# Designing a minibinder for a HemS/ChuX domain protein

The target is a haemin-degrading HemS/ChuX domain-containing protein from Bacteroidota.

Target sequence: MNAVAESKASTLRAAWEGLKKSKPTLRIRDCAQELGVSEAELLATTVGDYSTKLEGDWTKLVERLPELGRVMSLTRNEGCVLEHKGPFQKIEIMGPPTHRMATVIGPIETRVFFSAWKFGFAVRLQTPHGLQQSIQIFDEAGNAVTKIF

Starting minibinder sequence: DDDDDNFIGVAFPSERAARNIAAVVQQLFGGKVDVRVHFSPYSGGWAFAFKTEDAEVKREILRLAMRAAREQ

This is the structural model for those sequences.
């Protein structure tokens, strides 16, 4: 274990918690920007608390998304944020390992390029308004690619 | 089944921006589209959301909305 990395994570989490108190309207992406870190780095500070780091084959994760039923799928595309409501239905995995992709057809219609999927988290955050559950996927720079709520 | 199924949202930084594109889309595709504007707690922005049964209308609306969002 890297003690410096662990101390750094605790310090980052404390800074984020302080920022949430002083600027409660900021979203995690804005907080990351203010703190000079990636969004994935901030979310990672919650692993072991209310988040679990996802490991393994992303194609297996995507193939199981229909099991979630009705969701809200948020995706960033060409500088825009897209939101699709409904179930994942037909999913086809294709392409060579270096350009592996999925085509999703149904109420949620999108393409997934797995080369952009580097970090993932399952989030189960208890709030005054109820349990908020999500799967959040980030690219190599730690920027959000997709979130499924 | 569900009224919210097949809605696609595009996030904008302001309510005005979202309502502007909603008005354009309503004017161009009125009888073929359901249009909504709401704040999205997921993105933290204002979503222009739409639902249509016409695949070509869907592609055109996405083109317009994504272009408008990039120009913000």
């Amino acid at each position: 274990m890297n003690a410096v990395a662990e101390s750094k994570a605790s310090t980052l989490r404390a800074a984020w918690e302080g920022l949430k108190k002083s600027k409660p309207t900021l979203r995690i992406r804005d907080c990351a920007q203010e703190l000079g870190v990636s969004e994935a780095e901030l979310l990672a500070t919650t692993v072991g608390d209310y988040s679990t780091k996802l490991e393994g084959d992303w194609t297996k994760l995507v193939e199981r998304l229909p099991e979630l039923g009705r969701v809200m799928s948020l995706t960033r595309n060409e500088g825009c944020v897209l939101e699709h409501k409904g179930p994942f239905q037909k999913i086809e995995i294709m392409g060579p390992p270096t350009h592996r992709m999925a085509t999703v057809i149904g109420p949620i219609e999108t393409r997934v390029f797995f080369s952009a999927w580097k970090f993932g988290f399952a989030v189960r955050l208890q709030t005054p308004h109820g349990l908020q559950q999500s799967i959040q996927i980030f690219d190599e720079a730690g920027n959000a690619v997709t979130k499924i709520f | 089944d569900d009224d919210d199924d097949n809605f696609i949202g595009v996030a904008f930084p302001s309510e005005r921006a979202a309502r502007n594109i909603a008005a354009v889309v309503q004017q161009l595709f009125g009888g073929k589209v359901d249009v909504r504007v709401h704040f999205s707690p997921y993105s933290g922005g204002w979503a222009f959301a739409f639902k249509t049964e016409d695949a070509e209308v869907k592609r055109e609306i996405l083109r317009l909305a994504m272009r408008a969002a990039r120009e913000q």

All structures and changes in binding described here are predicted by a computational model, not measured.

## The second helix and the N-terminal segment

The first mutant carries R70E. The binder's Arg70, near the end of its second helix, forms a salt bridge with target Glu78. With R70E, the predicted complex seems more loosely bound. The new glutamate rests against target Gly79, and the salt bridge is gone. Reversing the charge probably turns attraction to Glu78 into repulsion, and the starting design stays.

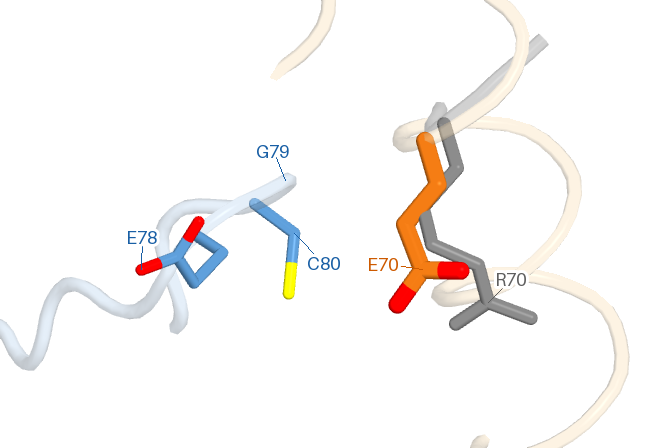
R70E near target Glu78, Gly79 and Cys80, with the old side chain in gray, the new one in orange and target residues in blue. These views use one predicted model apiece and draw its polar contacts as dashes; some don't hold up in repeat predictions, and the text doesn't count them.

D4T changes the binder's acidic N-terminal loop, where Asp4 forms a salt bridge with the target's own Arg70. In this mutant, predicted recognition of the target is greatly improved. Thr4 hydrogen-bonds to target Lys85, while binder Asp2 also loses its salt bridge to target Arg70 in this model. Trading salt bridges for a hydrogen bond is not an obvious gain, but the crowded run of aspartates may settle better with a neutral member. D4T is carried forward.

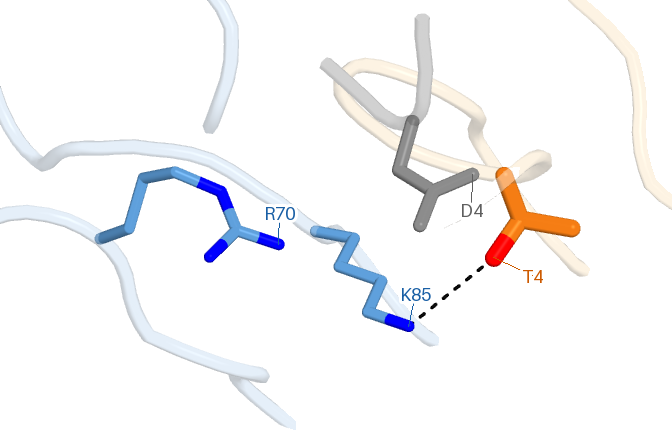
D4T with target Arg70 and Lys85.

I8Y falls in the binder's first strand, which pairs with a target strand; Ile8 lies against target His84. Predicted binding goes down relative to the best design so far. Tyr8 keeps the His84 contact and adds a hydrogen bond to the backbone of target Pro107, so the contacts alone do not explain the loss. A compact, β-branched side chain may simply suit this strand better. Ile8 stays.

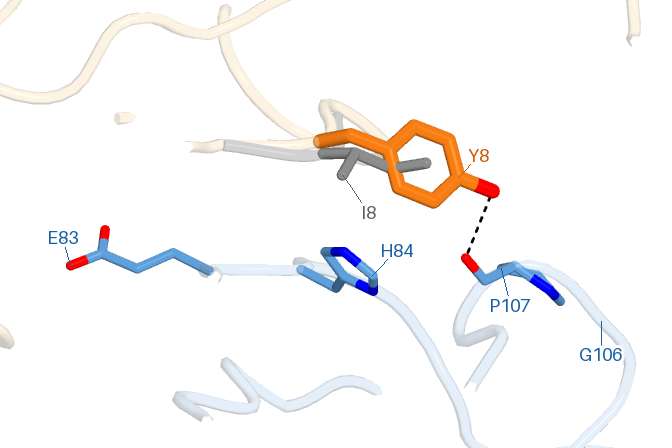
I8Y with target Glu83, His84, Gly106 and Pro107.

Back in the second helix, A69G removes the methyl group of binder Ala69, which grazes target Cys80. Predicted affinity falls sharply. Gly69 only brushes target Gly79, and the neighbors shift: binder Val10 gains contact with target Cys80 and binder Ser43 with target Val81, while binder Ala11 loses its packing against Val81 and binder Arg70 its packing against Cys80. Glycine tends to loosen helices, which could account for this rearrangement.

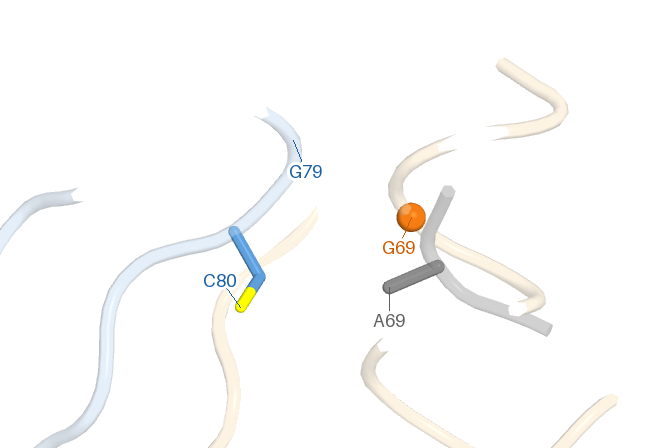
A69G with target Gly79 and Cys80.

A69M puts a long hydrophobic side chain in place of the same alanine beside target Cys80. Binding is predicted to worsen greatly. Met69 does lie against Cys80, but binder Arg70 again loses its own contact there. With both a smaller and a larger residue faring poorly, alanine seems to be the size that keeps the helix end seated, and it is retained.

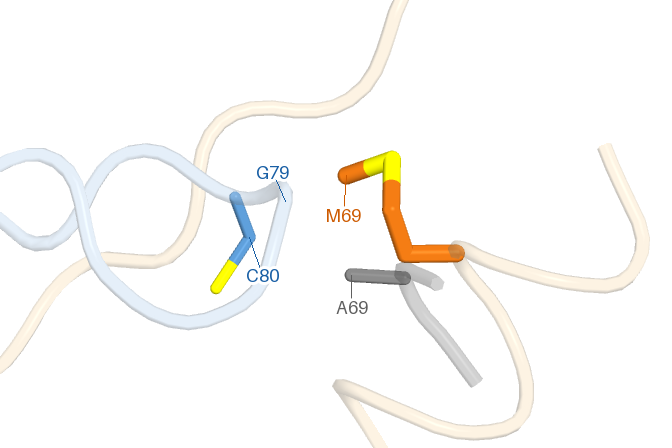
A69M with target Gly79 and Cys80.

R70I replaces binder Arg70, which in the best design so far leans on target Cys80. The model's call is much worse binding. Ile70 touches target Gly79 instead, as glutamate did. Neither replacement keeps arginine's contacts, which suggests that this position needs a long, positively charged side chain able to lie along Cys80 and reach Glu78. The substitution is dropped.

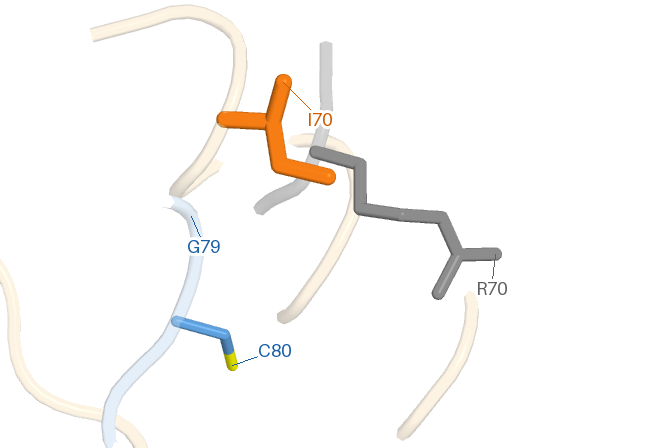
R70I with target Gly79 and Cys80.

## The loop between the second and third strands

P41K alters a binder loop where Pro41 makes only glancing contact with target Arg27. With this substitution, the modelled complex seems about as tightly bound as before. Lys41 hydrogen-bonds to Arg27 through its backbone, an interaction that needs no lysine side chain and so may bring little benefit. The design keeps Pro41.

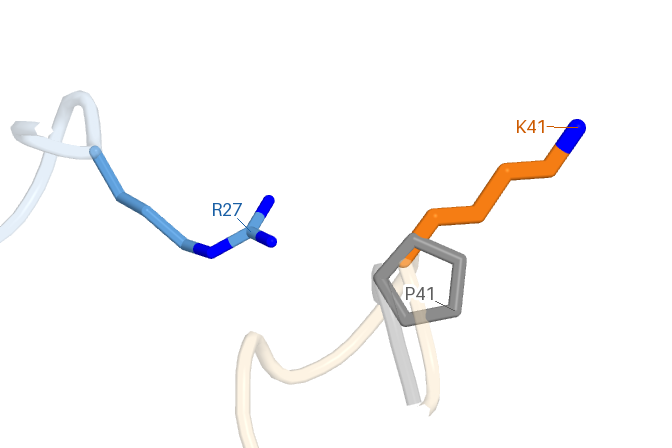
P41K with target Arg27.

The next mutant combines G44F and A69T. Binder Gly44, at the start of the third strand, just reaches target Arg27, and binder Ala69 grazes target Cys80. Predicted recognition is far poorer than in the best design so far. Phe44 lies against Arg27 and Thr69 hydrogen-bonds to the backbone of target Gly79, but binder Arg70 once more leaves Cys80. That loss echoes the other substitutions at position 69, although the two effects cannot be separated here. Neither change is kept.

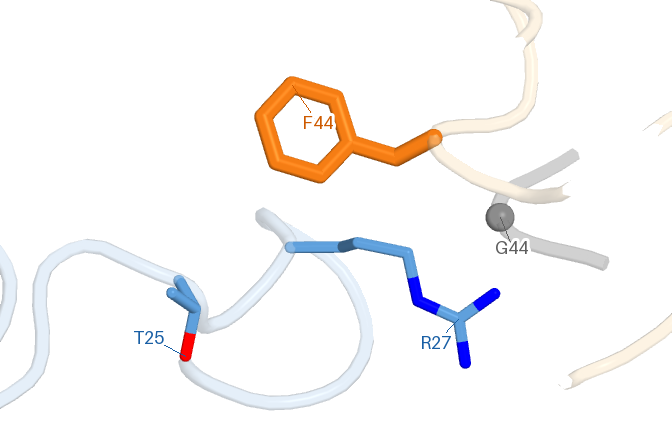
G44F with target Thr25 and Arg27.

Y42P removes the ring of binder Tyr42, which sits against target Met72 and Phe149. Predicted binding drops steeply, and the model can no longer place the binder reliably, so there are no new contacts to interpret. The likely cost is the loss of aromatic packing on this hydrophobic patch, and proline may distort the loop as well. Tyr42 stays.

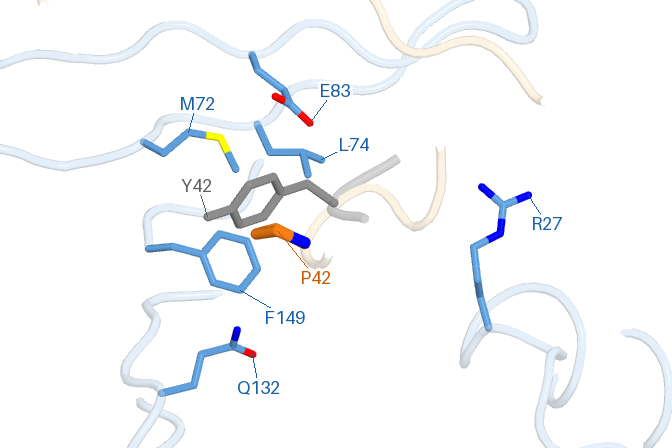
Y42P with target Arg27, Met72, Leu74, Glu83, Gln132 and Phe149.

D1E and Y42S come together. Binder Asp1 lightly touches target Arg70, while binder Tyr42 covers target Met72 and Phe149. Expected affinity falls a long way, and the binder's position is again uncertain. D1E is chemically conservative, whereas serine, like proline, cannot replace a large ring. The loss of tyrosine is therefore the likelier cause, though this mutant does not isolate it. Both substitutions are discarded.

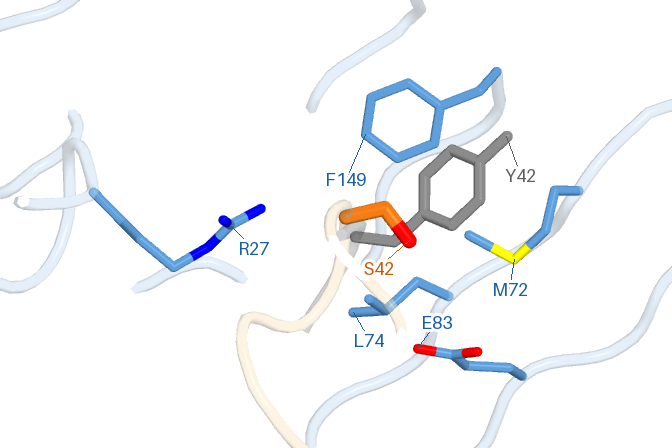
Y42S, with the mutant laid onto the earlier design's pose, near target Arg27, Met72, Leu74, Glu83 and Phe149.

## The pairing strand and the rest of the binder

N6G sits at the start of the binder's first strand, where Asn6 makes a backbone-to-backbone hydrogen bond with target Lys85. Predicted binding improves. Gly6 makes the same bond, so no new contact accounts for the gain. Glycine permits unusual backbone angles and may ease the turn from the N-terminal loop into the strand. N6G joins D4T in the best design so far.

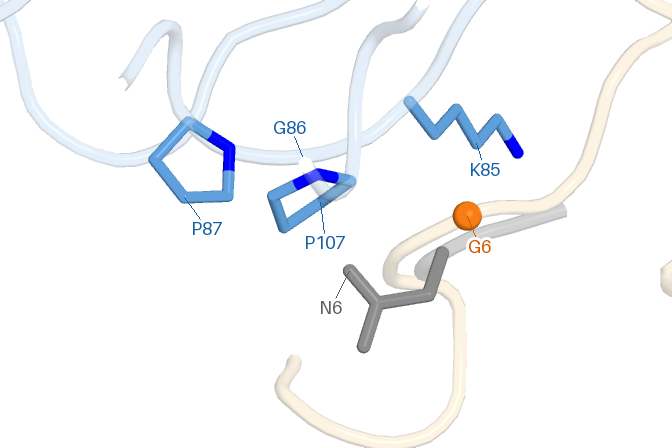
N6G with target Lys85, Gly86, Pro87 and Pro107.

V24T changes the binder's first helix, where Val24 has no consistent contact with the target. The prediction is essentially no difference in binding. Thr24 also stays clear of the target, and its shape resembles valine's, so there is probably little for the interface to respond to. Val24 is retained.

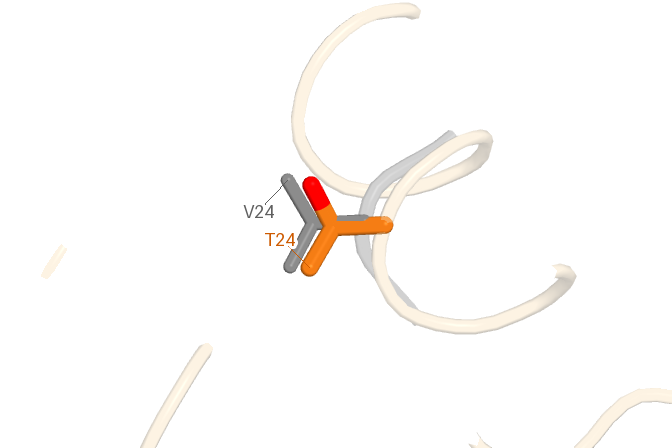
V24T, with no target residue close enough to be drawn.

Another mutant pairs G9Y with S43L. Binder Gly9 shares a backbone hydrogen bond with target Glu83, and binder Ser43, in the loop, lightly contacts target Arg27, Leu74, Val81 and Glu83. The computed complex seems far more loosely bound, and no dependable arrangement emerges. Both substitutions add bulk near Glu83, and leucine cannot make the hydrogen bond that Ser43 offered it in the starting design. Either could be responsible, and neither is kept.

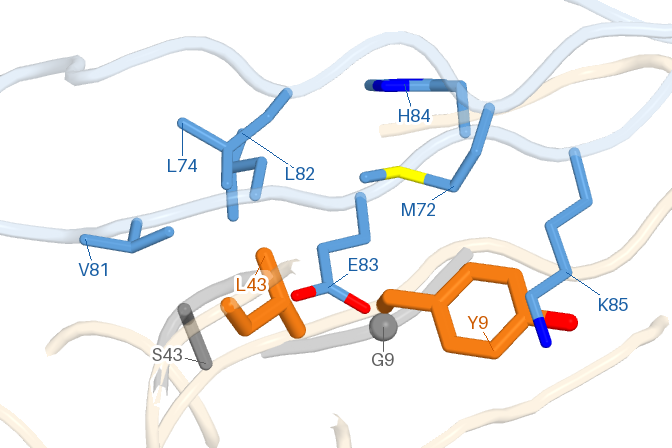
G9Y and S43L, with the mutant laid onto the earlier design's pose, near target Met72, Leu74 and the strand from Val81 to Lys85.

A11G trims binder Ala11, which both hydrogen-bonds to the backbone of target Val81 and nestles against that residue. Predicted recognition is much poorer. Gly11 keeps the backbone bond but loses the packing, and target Glu78 loses its contact with binder Met66 and its salt bridge with binder Arg70. The methyl group appears to steady this end of the strand pairing and the nearby helix with it, so Ala11 stays.

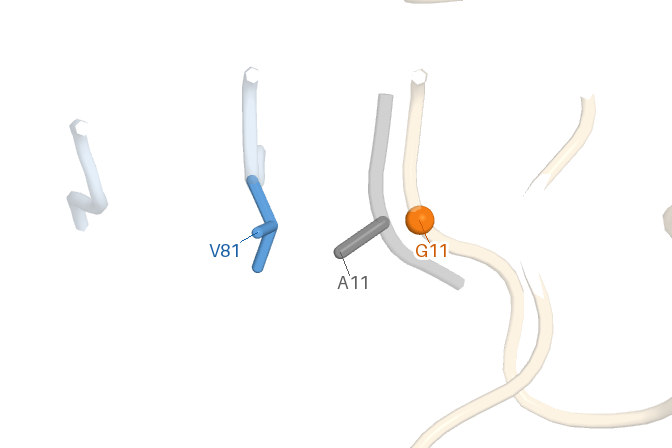
A11G with target Val81.

F7E and A47M are made together. Binder Phe7 pairs through its backbone with target Lys85, and binder Ala47, in the third strand, only skims target Glu83. Predicted binding goes up. Glu7 keeps the backbone bond and adds a salt bridge to Lys85, while Met47 extends to lie against Glu83. Binder Arg36 now sits close to the similarly charged Lys85, a repulsion that Glu7 may soften. Either new contact could explain the gain, and both substitutions are carried forward.

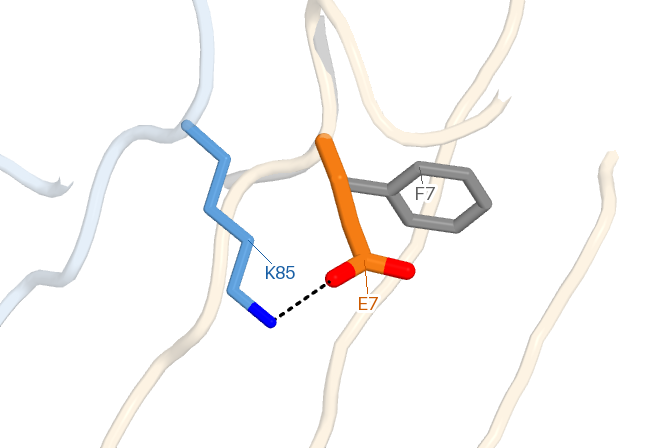
F7E with target Lys85.

D2W replaces binder Asp2, which in the best design so far again forms a salt bridge with target Arg70. Predicted affinity stays roughly level. Trp2 only grazes target Lys85, and binder Glu7 gains packing against that lysine. The salt bridge may be worth little in an exposed loop, or the new contacts may offset its loss. Asp2 is retained.

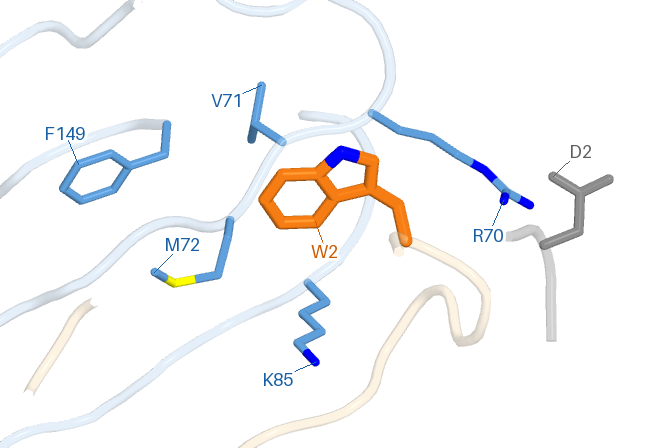
D2W, with the old binder laid onto the new pose, near target Arg70, Val71, Met72, Lys85 and Phe149.

## The interface as a whole

The best design overall carries D4T, N6G, F7E and A47M. It is predicted to bind far better than the starting design, and its interface is modelled with confidence.

Final minibinder sequence: DDDTDGEIGVAFPSERAARNIAAVVQQLFGGKVDVRVHFSPYSGGWMFAFKTEDAEVKREILRLAMRAAREQ

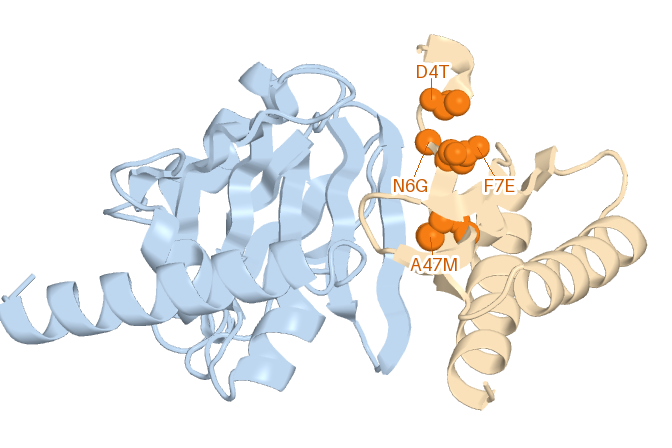
The final complex, with the target in pale blue, the binder in pale orange and side chains that differ from the start as orange spheres.

The predictions favor a binder strand that pairs with target Val81, Glu83 and Lys85 through backbone hydrogen bonds. Along that binder strand, they favor glycine at 6, isoleucine at 8 against target His84 and alanine at 11 against target Val81, with Gly9 left small and Val10 resting on target Leu82. Glutamate at 7, facing target Lys85, and methionine at 47, against target Glu83, are favored as a pair. In the binder's acidic N-terminal loop, threonine is preferred at 4, while other aspartates still meet target Arg70.

On one flank, the models favor binder Tyr42 covering target Met72 and Phe149, with binder Ser40 and Ser43 hydrogen-bonding to target Glu83. On the other, they favor a binder helix with a small Ala69 and a long, positive Arg70 reaching target Cys80 and Glu78. Binder Met66 against target Leu82 and binder Lys58 paired with target Glu109 complete that side, though neither is varied here. Binder positions 2, 24 and 41 tolerate the substitutions tried.

The predictions argue against removing the ring at binder position 42, the methyl group at 11 or the arginine at 70, against resizing Ala69, and against tyrosine at 8. Adding bulk at 9 and 43 together is also disfavored.